# Interface mutations in a minibinder against a peptidase A2 domain-containing protein

The starting design is an 83-residue minibinder that lays its β-sheet against a peptidase A2 domain-containing protein. All structures and binding outcomes described here are computed rather than measured.

Target sequence: MIEFDYRQERLRTGEIIFRPVAKVYLLRSGSEWIAEYFYIDSGADYTLIPYRMGRFLGLERKASEVKEIGGIGGVIGVRFAVAPMKIEKHQFGCTIAWAQIERVPFLLGRENVFGYFDITFQQRNRKTIFVWQRT

Starting design: MTLKELAERSFREVMEKFGSGELPFPPGARFKSWSYDLIEDQDDGHLKVQLYLFYRDEGGDTRVATYDFDLETRTYRSLVFEN

Here is the predicted structure of the unmutated complex.
Amino acid sequence: MIEFDYRQERLRTGEIIFRPVAKVYLLRSGSEWIAEYFYIDSGADYTLIPYRMGRFLGLERKASEVKEIGGIGGVIGVRFAVAPMKIEKHQFGCTIAWAQIERVPFLLGRENVFGYFDITFQQRNRKTIFVWQRT
Amino acid sequence: MTLKELAERSFREVMEKFGSGELPFPPGARFKSWSYDLIEDQDDGHLKVQLYLFYRDEGGDTRVATYDFDLETRTYRSLVFEN
């Protein structure tokens, strides 16, 4: 059973809020795991990363052609690639939507991830619980 | 000036700012290594030297911080992920 605390964040208005994040590892250079905090987003179909992170991970050589995906503020261009992902001790392949712009959040989406973990949001306790379900 | 020489200068400048506390790194972060790339920024179209600084967080995990040096405006921007 894996637990992640919500992360305290300061909005541009100065307001303090708490958001559910998970520490996620993505593989670079064959054997180097890079950790980052992703917002846990059940409303997202795919895991999303900013442009420079995808450059850094080396996705340029294996990613799809640019495709548009929609959101509230309009559409963004993404390229898709499968990359190794690890959450705690569990390692699996994940389809990454690599945004072709920088100003996007790191979002942990449903594809792959929500099929491998049951995820419980305990808003009052400011925690999420991941339970591995791939048997 | 070569791209490598420019990147090395940019790296030194960023590391001075990190050592002075002017950059928002987490407490206990330990520098590991760095690399760079030349990119055309999709947001403003400017050519930039992108610096990747690899560091160890308090849990021993490798994280990356990204900085840009804008070649047109000659300014630095931290791309540390705020959320």

The sheet covers the target helix carrying R52, R55 and F56, meeting the arginines with aspartates and the phenylalanine with binder Y52, F54 and V64. The binder's third strand also hydrogen-bonds to the target backbone at A35. This design is the first lead, and each mutant is made from, and compared with, the current lead.

## 1. I39M and F81V

The model reports essentially unaltered binding for I39M with F81V. Methionine keeps the contact with target R52 and adds Y51, while valine loses the phenylalanine's packing against target P50 and F106. The effects may cancel, or both may be small. Neither mutation is kept.

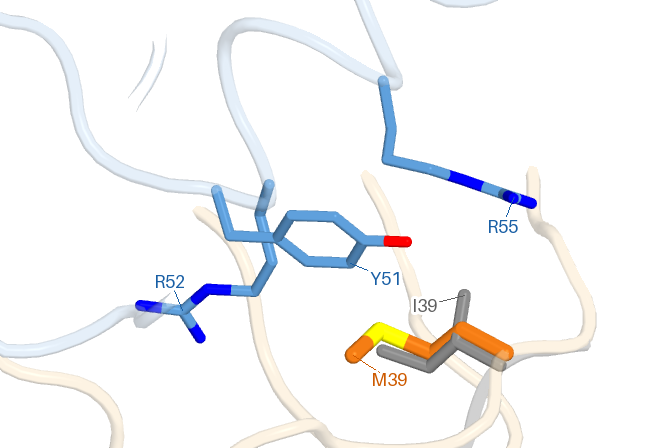
I39M beside target Y51, R52 and R55, with the old side chain gray, the new one orange and target residues blue. In every panel, a dashed line is a polar contact in that particular model; the text follows the consensus of the predictions, so the two can differ.

## 2. D61E

After D61E, the binder is predicted to hold the target far more loosely than the current lead does. Binder D61 forms a salt bridge with target K23 and a hydrogen bond with Y25, whereas the mutant cannot be placed reliably. Since charge is conserved, the extra methylene probably spoils the geometry. D61 stays.

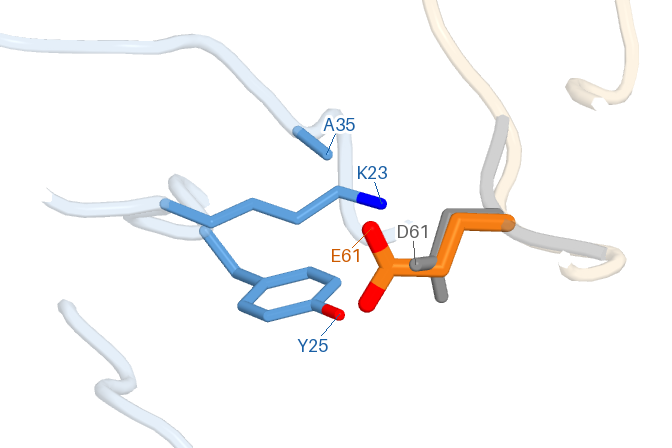
D61E, overlaid on the lead's pose, with target K23, Y25 and A35.

## 3. R63K

With R63K, modelled target engagement is greatly reduced. Binder R63 pairs with target E36, hydrogen-bonds to the A35 backbone and lies against A35 and Y37. Lysine yields no dependable complex, suggesting that charge alone cannot replace the flat guanidinium group and its hydrogen-bond donors. R63 stays.

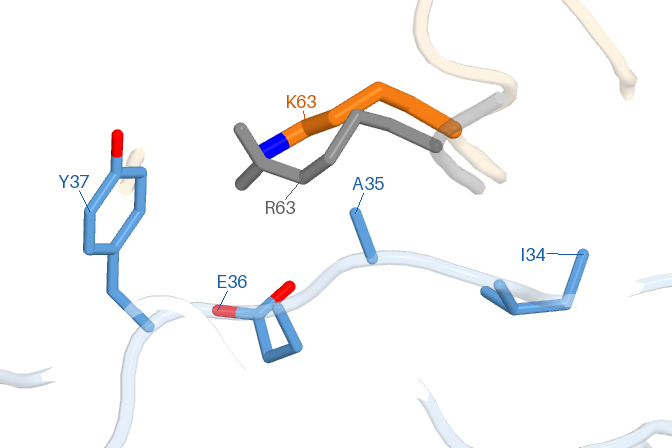
R63K beside target I34, A35, E36 and Y37.

## 4. Y52D and T62H

The computed verdict on Y52D with T62H is much weaker binding. In the lead, binder Y52 rests on target F56, while binder T62 touches target I34 and pairs backbones with A35. The mutant's position is uncertain, and it is dropped. A carboxylate beside target F56 is plausibly costly, though histidine may contribute.

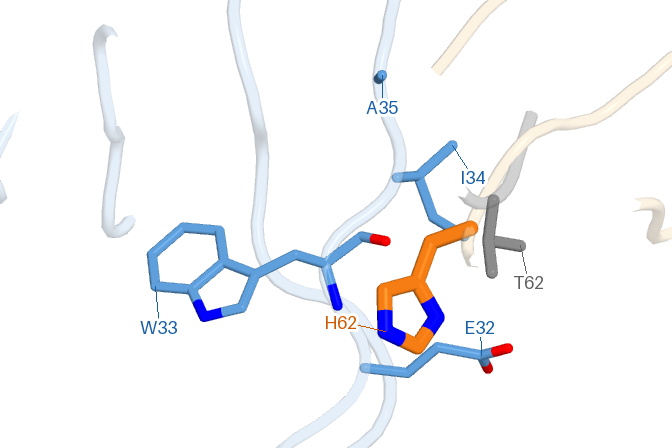
T62H, overlaid on the lead's pose, with target E32, W33, I34 and A35.

## 5. K32R and D61F

After K32R and D61F, a large loss in affinity is expected. Arginine could in principle preserve the salt bridge to target E32, but phenylalanine cannot reproduce the aspartate's polar bonds to target K23 and Y25. That makes D61F the likelier cause, although no clear binding mode emerges. The lead stands.

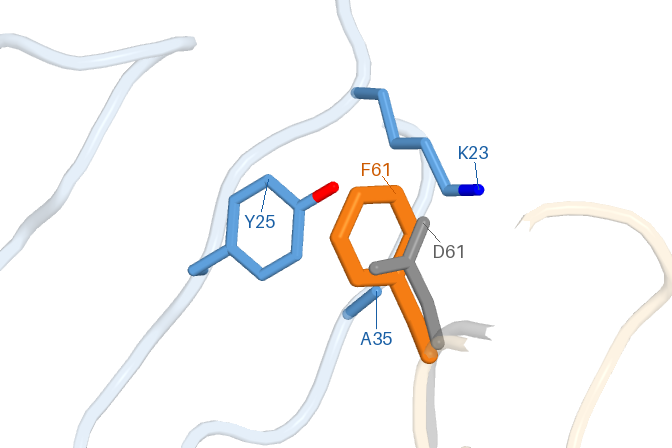
D61F, overlaid on the lead's pose, with target K23, Y25 and A35.

## 6. D43K and Y52I

The model reports severely impaired binding for D43K with Y52I. Binder D43 only grazes the target's I101–R103 loop, and binder Y52 contacts target F56. Lysine might repel target R103, or isoleucine might cover F56 poorly, but there is no trustworthy structure to decide from. Both are discarded.

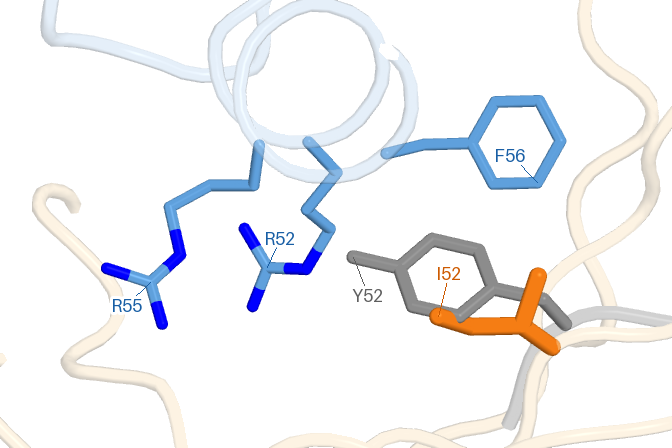
Y52I, overlaid on the lead's pose, with target R52, R55 and F56.

## 7. Y52E and D61I

After Y52E and D61I, the predicted grip is far looser than the current lead's. The pair puts a charge where tyrosine meets target F56, and a hydrocarbon where aspartate meets target K23 and Y25. Either mismatch could explain why the mutant finds no settled position. Neither is kept.

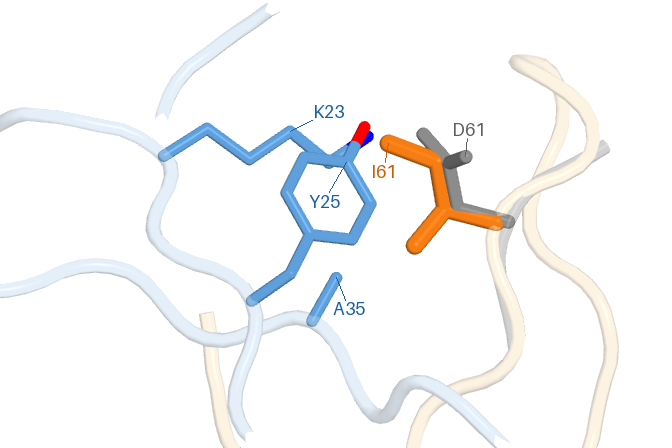
D61I, overlaid on the lead's pose, with target K23, Y25 and A35.

## 8. D61E and N83E

With D61E and N83E, modelled engagement falls far below that of the current lead, which is retained. Binder N83 originally touches target Y39, and the mutant's contacts are unresolved. Because D61E alone causes a large predicted loss, little can be learned about N83E.

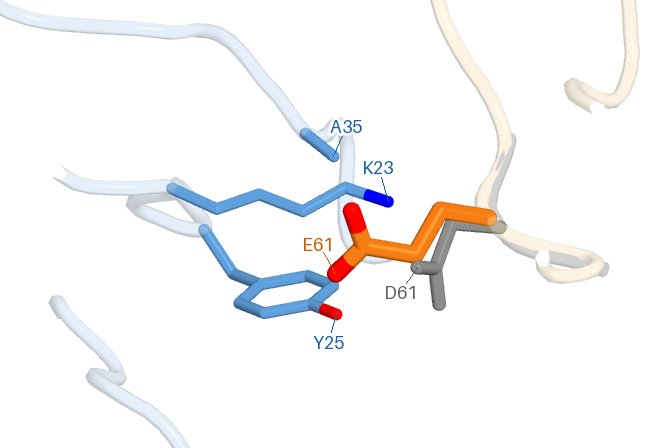
D61E in the double mutant, overlaid on the lead's pose, with target K23, Y25 and A35.

## 9. T62Y and L79Y

The computed verdict on T62Y with L79Y is sharply reduced binding. The original threonine lies against target I34 and the leucine against target R52. Larger rings may crowd either site, but the mutant has no reliable placement that would show this. It is set aside.

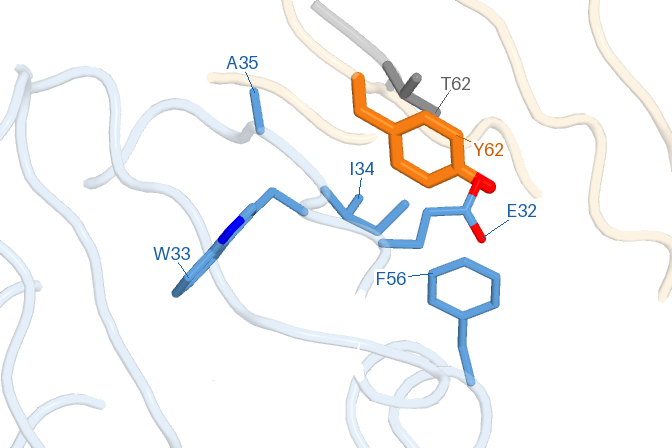
T62Y, overlaid on the lead's pose, with target E32, W33, I34, A35 and F56.

## 10. D43H and R63T

After D43H and R63T, affinity is expected to drop steeply, and the lead stands. No convincing complex forms. Binder D43 is peripheral, whereas threonine cannot replace the arginine's salt bridge to target E36. Given the R63K result, R63T is the stronger suspect.

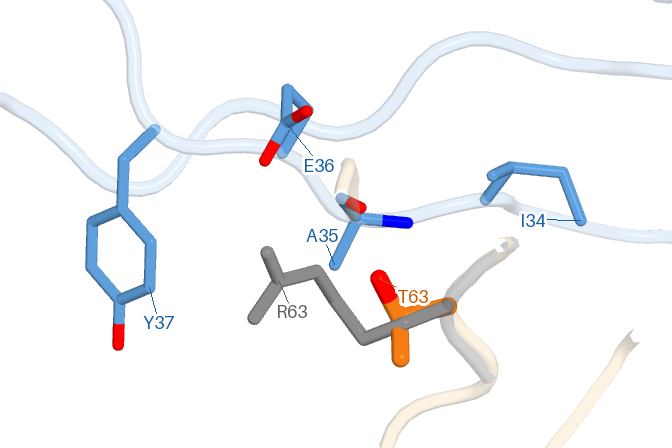
R63T, overlaid on the lead's pose, with target I34, A35, E36 and Y37.

## 11. D57A and D68T

The model reports greatly impaired binding for D57A with D68T. The mutations remove the carboxylates paired with target K23 and R52, respectively, and leave the binding mode undefined. Lost charge complementarity is a reasonable explanation, though it cannot be assigned to either site. Both aspartates stay.

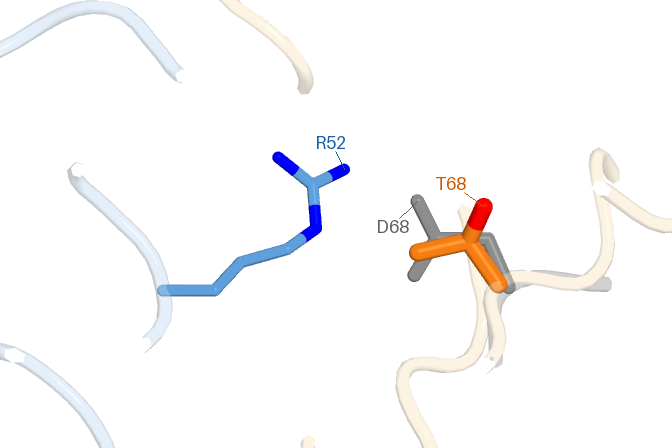
D68T, overlaid on the lead's pose, with target R52.

## 12. F54Q and V64K

After F54Q and V64K, the binder is predicted to hold on far more loosely. Binder F54 and V64 both contact target I34 and F56, and the valine also reaches target M53. Polar and charged replacements probably suit this hydrophobic patch poorly. The mutant cannot be positioned with confidence and is dropped.

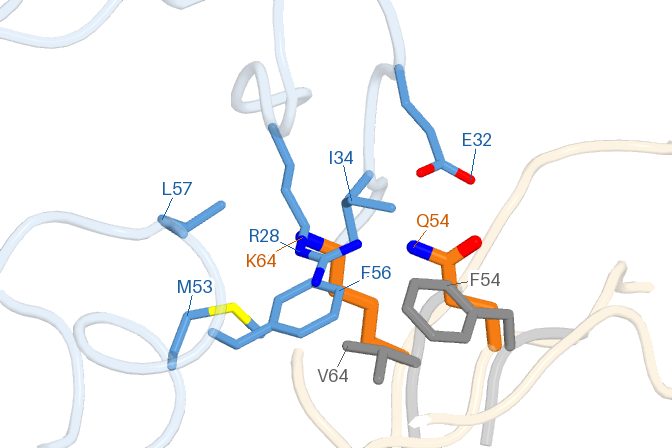
F54Q and V64K, overlaid on the lead's pose, with target R28, E32, I34, M53, F56 and L57.

## 13. F54V

With F54V, modelled engagement is greatly improved, and this mutant becomes the current lead. Phenylalanine spans target R28, E32, I34 and F56, whereas valine touches only F56. Binder Q50 and Y52 gain hydrogen bonds to target R52, the latter to its backbone, and binder I39 reaches target Y51. Target K23 meanwhile loses its salt bridge to binder D57 and its packing with D61. A smaller, still hydrophobic residue may let the sheet settle better against the helix.

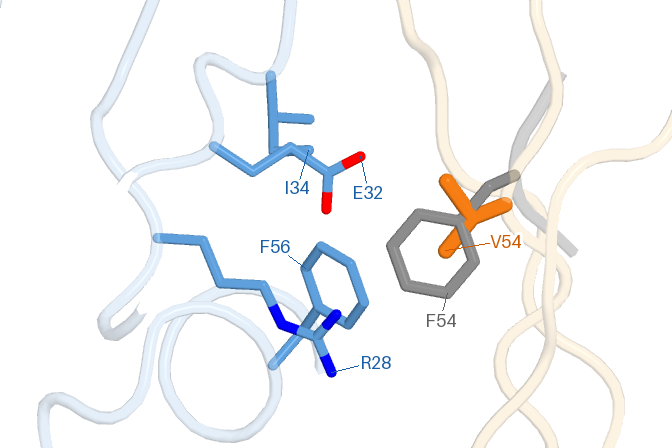
F54V beside target R28, E32, I34 and F56.

## 14. I39E and Y52L

The computed verdict on I39E with Y52L is reduced binding. Glutamate gives up the isoleucine's packing against target Y51 and R52. Leucine still meets target F56 but loses the tyrosine's contact with R52, including the hydrogen bond to its backbone. These losses at the helix apparently outweigh renewed contacts with target K23. Neither mutation is kept.

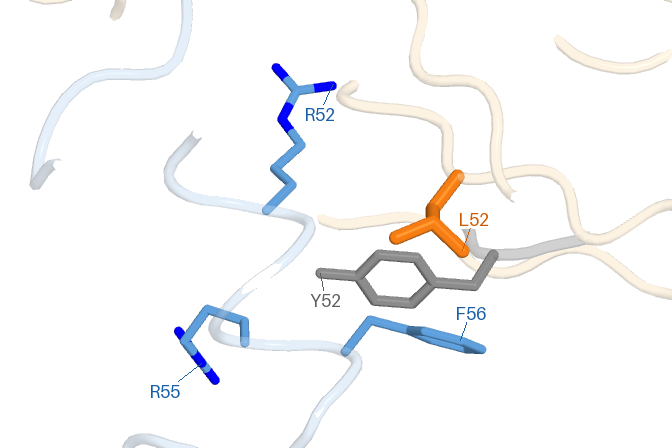
Y52L beside target R52, R55 and F56.

## 15. D43S and K48A

After D43S and K48A, the binder is expected to lose much of its affinity, and the lead is unchanged. Binder D43 hardly reaches the target, and removing binder K48 should relieve repulsion from target R52. The mutant nevertheless lacks a well-defined pose, which these contacts do not explain.

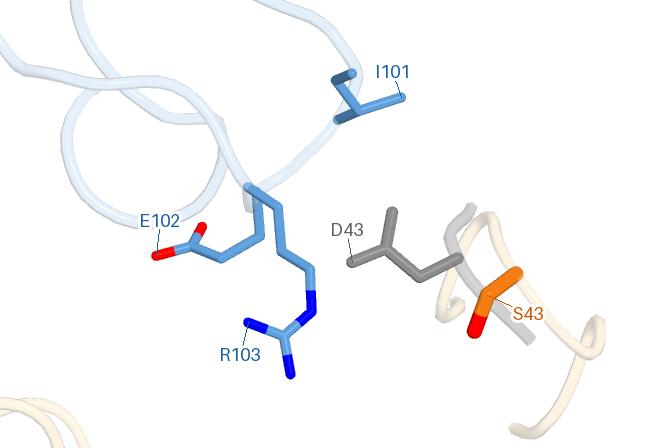
D43S, overlaid on the lead's pose, with target I101, E102 and R103.

## 16. D37W and D43W

The model reports impaired binding for D37W with D43W. Binder W37 trades a salt bridge with target R55 for packing, while W43 merely brushes target R103. Binder I39 and D41 also lose their contacts with target R52, suggesting that the added bulk unsettles the first strand despite gains elsewhere. The pair is discarded.

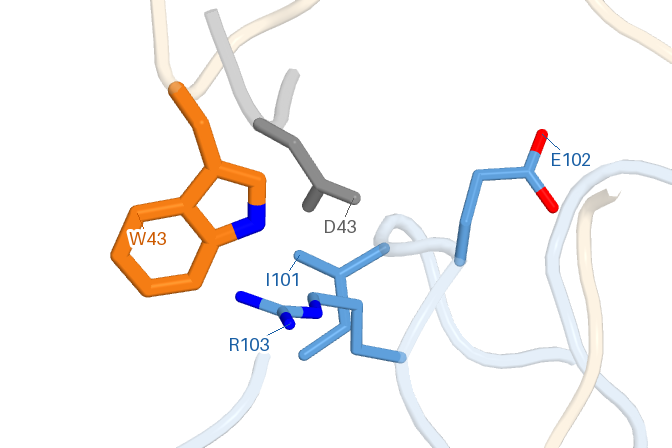
D43W beside target I101, E102 and R103.

## 17. V80D and N83Q

After V80D and N83Q, the predicted grip is tighter than the current lead's, and both are carried forward. Binder V80 has no persistent contact, but aspartate forms a salt bridge with target R52, despite lying near target E36. That arginine gains a hydrogen bond to the binder's L79 backbone, leaves the like-charged K48 and loses binder I39 and D41. Position 83 goes from marginal contact to nothing steady, so V80D is the likelier contributor, though it is not tested alone.

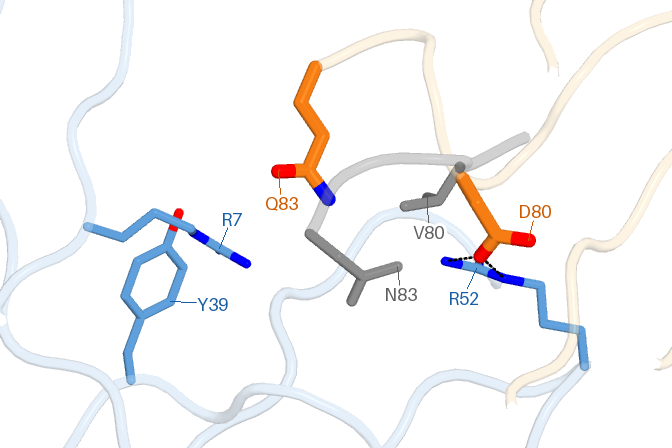
V80D and N83Q, with the previous binder overlaid on the new pose, beside target R7, Y39 and R52.

## 18. D37Y and V64W

With D37Y and V64W, modelled engagement is greatly reduced. Tyrosine lies against target R55 without the salt bridge. Tryptophan keeps target M53 and F56, adds I34, R52 and F106, and hydrogen-bonds to E36, yet binder S35, I39 and Q50 lose contacts. The large ring may lever the sheet away, and the lost charge may also matter. The lead stands.

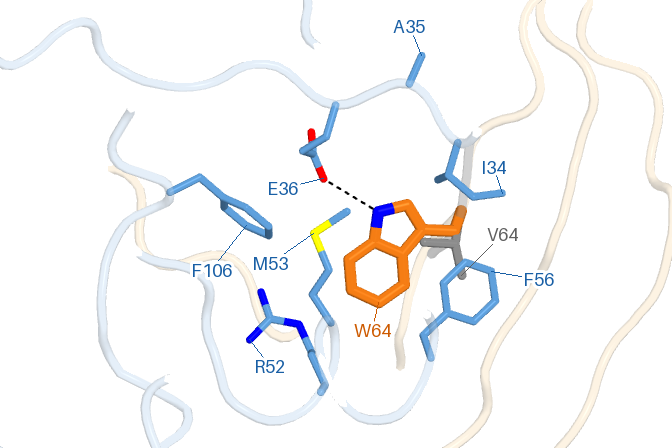
V64W beside target I34, A35, E36, R52, M53, F56 and F106.

## 19. F18I and D43E

After F18I and D43E, a gain in affinity is expected, and both are kept. Where aspartate only skims the target loop, the longer glutamate rests against target I101 and hydrogen-bonds to the E102 backbone. Extra reach is a plausible cause. Binder position 18, in the first helix, has no lasting target contact before or after, though an indirect effect remains possible.

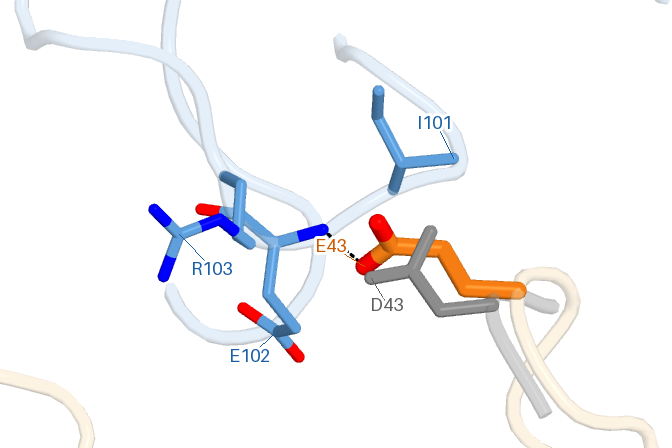
D43E beside target I101, E102 and R103.

## The final design and what the target favors

The best design carries F18I, D43E, F54V, V80D and N83Q. It is predicted to bind far better than the start, with a confidently modelled interface.

Final design: MTLKELAERSFREVMEKIGSGELPFPPGARFKSWSYDLIEDQEDGHLKVQLYLVYRDEGGDTRVATYDFDLETRTYRSLDFEQ

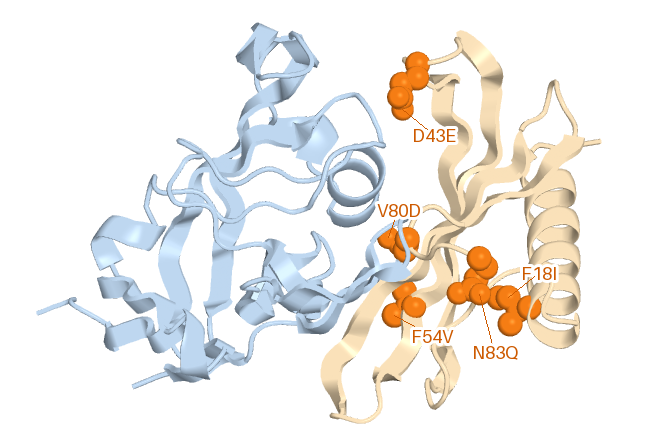
The final complex, with the target pale blue, the binder pale orange and side chains that differ from the start as orange spheres.

Along the target's strands, the predictions favor precise polar chemistry: binder D61 for target K23 and Y25, backbone pairing between binder T62 and target A35, and binder R63 for target E36. Even the conservative D61E and R63K are best avoided.

Around target F56, they favor tyrosine at binder position 52 and compact hydrophobic residues at 54 and 64, with F54V the only gain traced to a single mutation. Mutants bringing charge or extra bulk here fare poorly, even when they add contacts, although each carries another mutation.

At the rim, where the evidence also comes from paired mutations, the predictions favor isoleucine at binder position 39 against target Y51, and acidic side chains at 37 for target R55, at 80 for R52 and at 43, where glutamate is long enough to reach the E102 backbone. Removing binder D57 and D68 together, or combining D43S with K48A, is disfavored.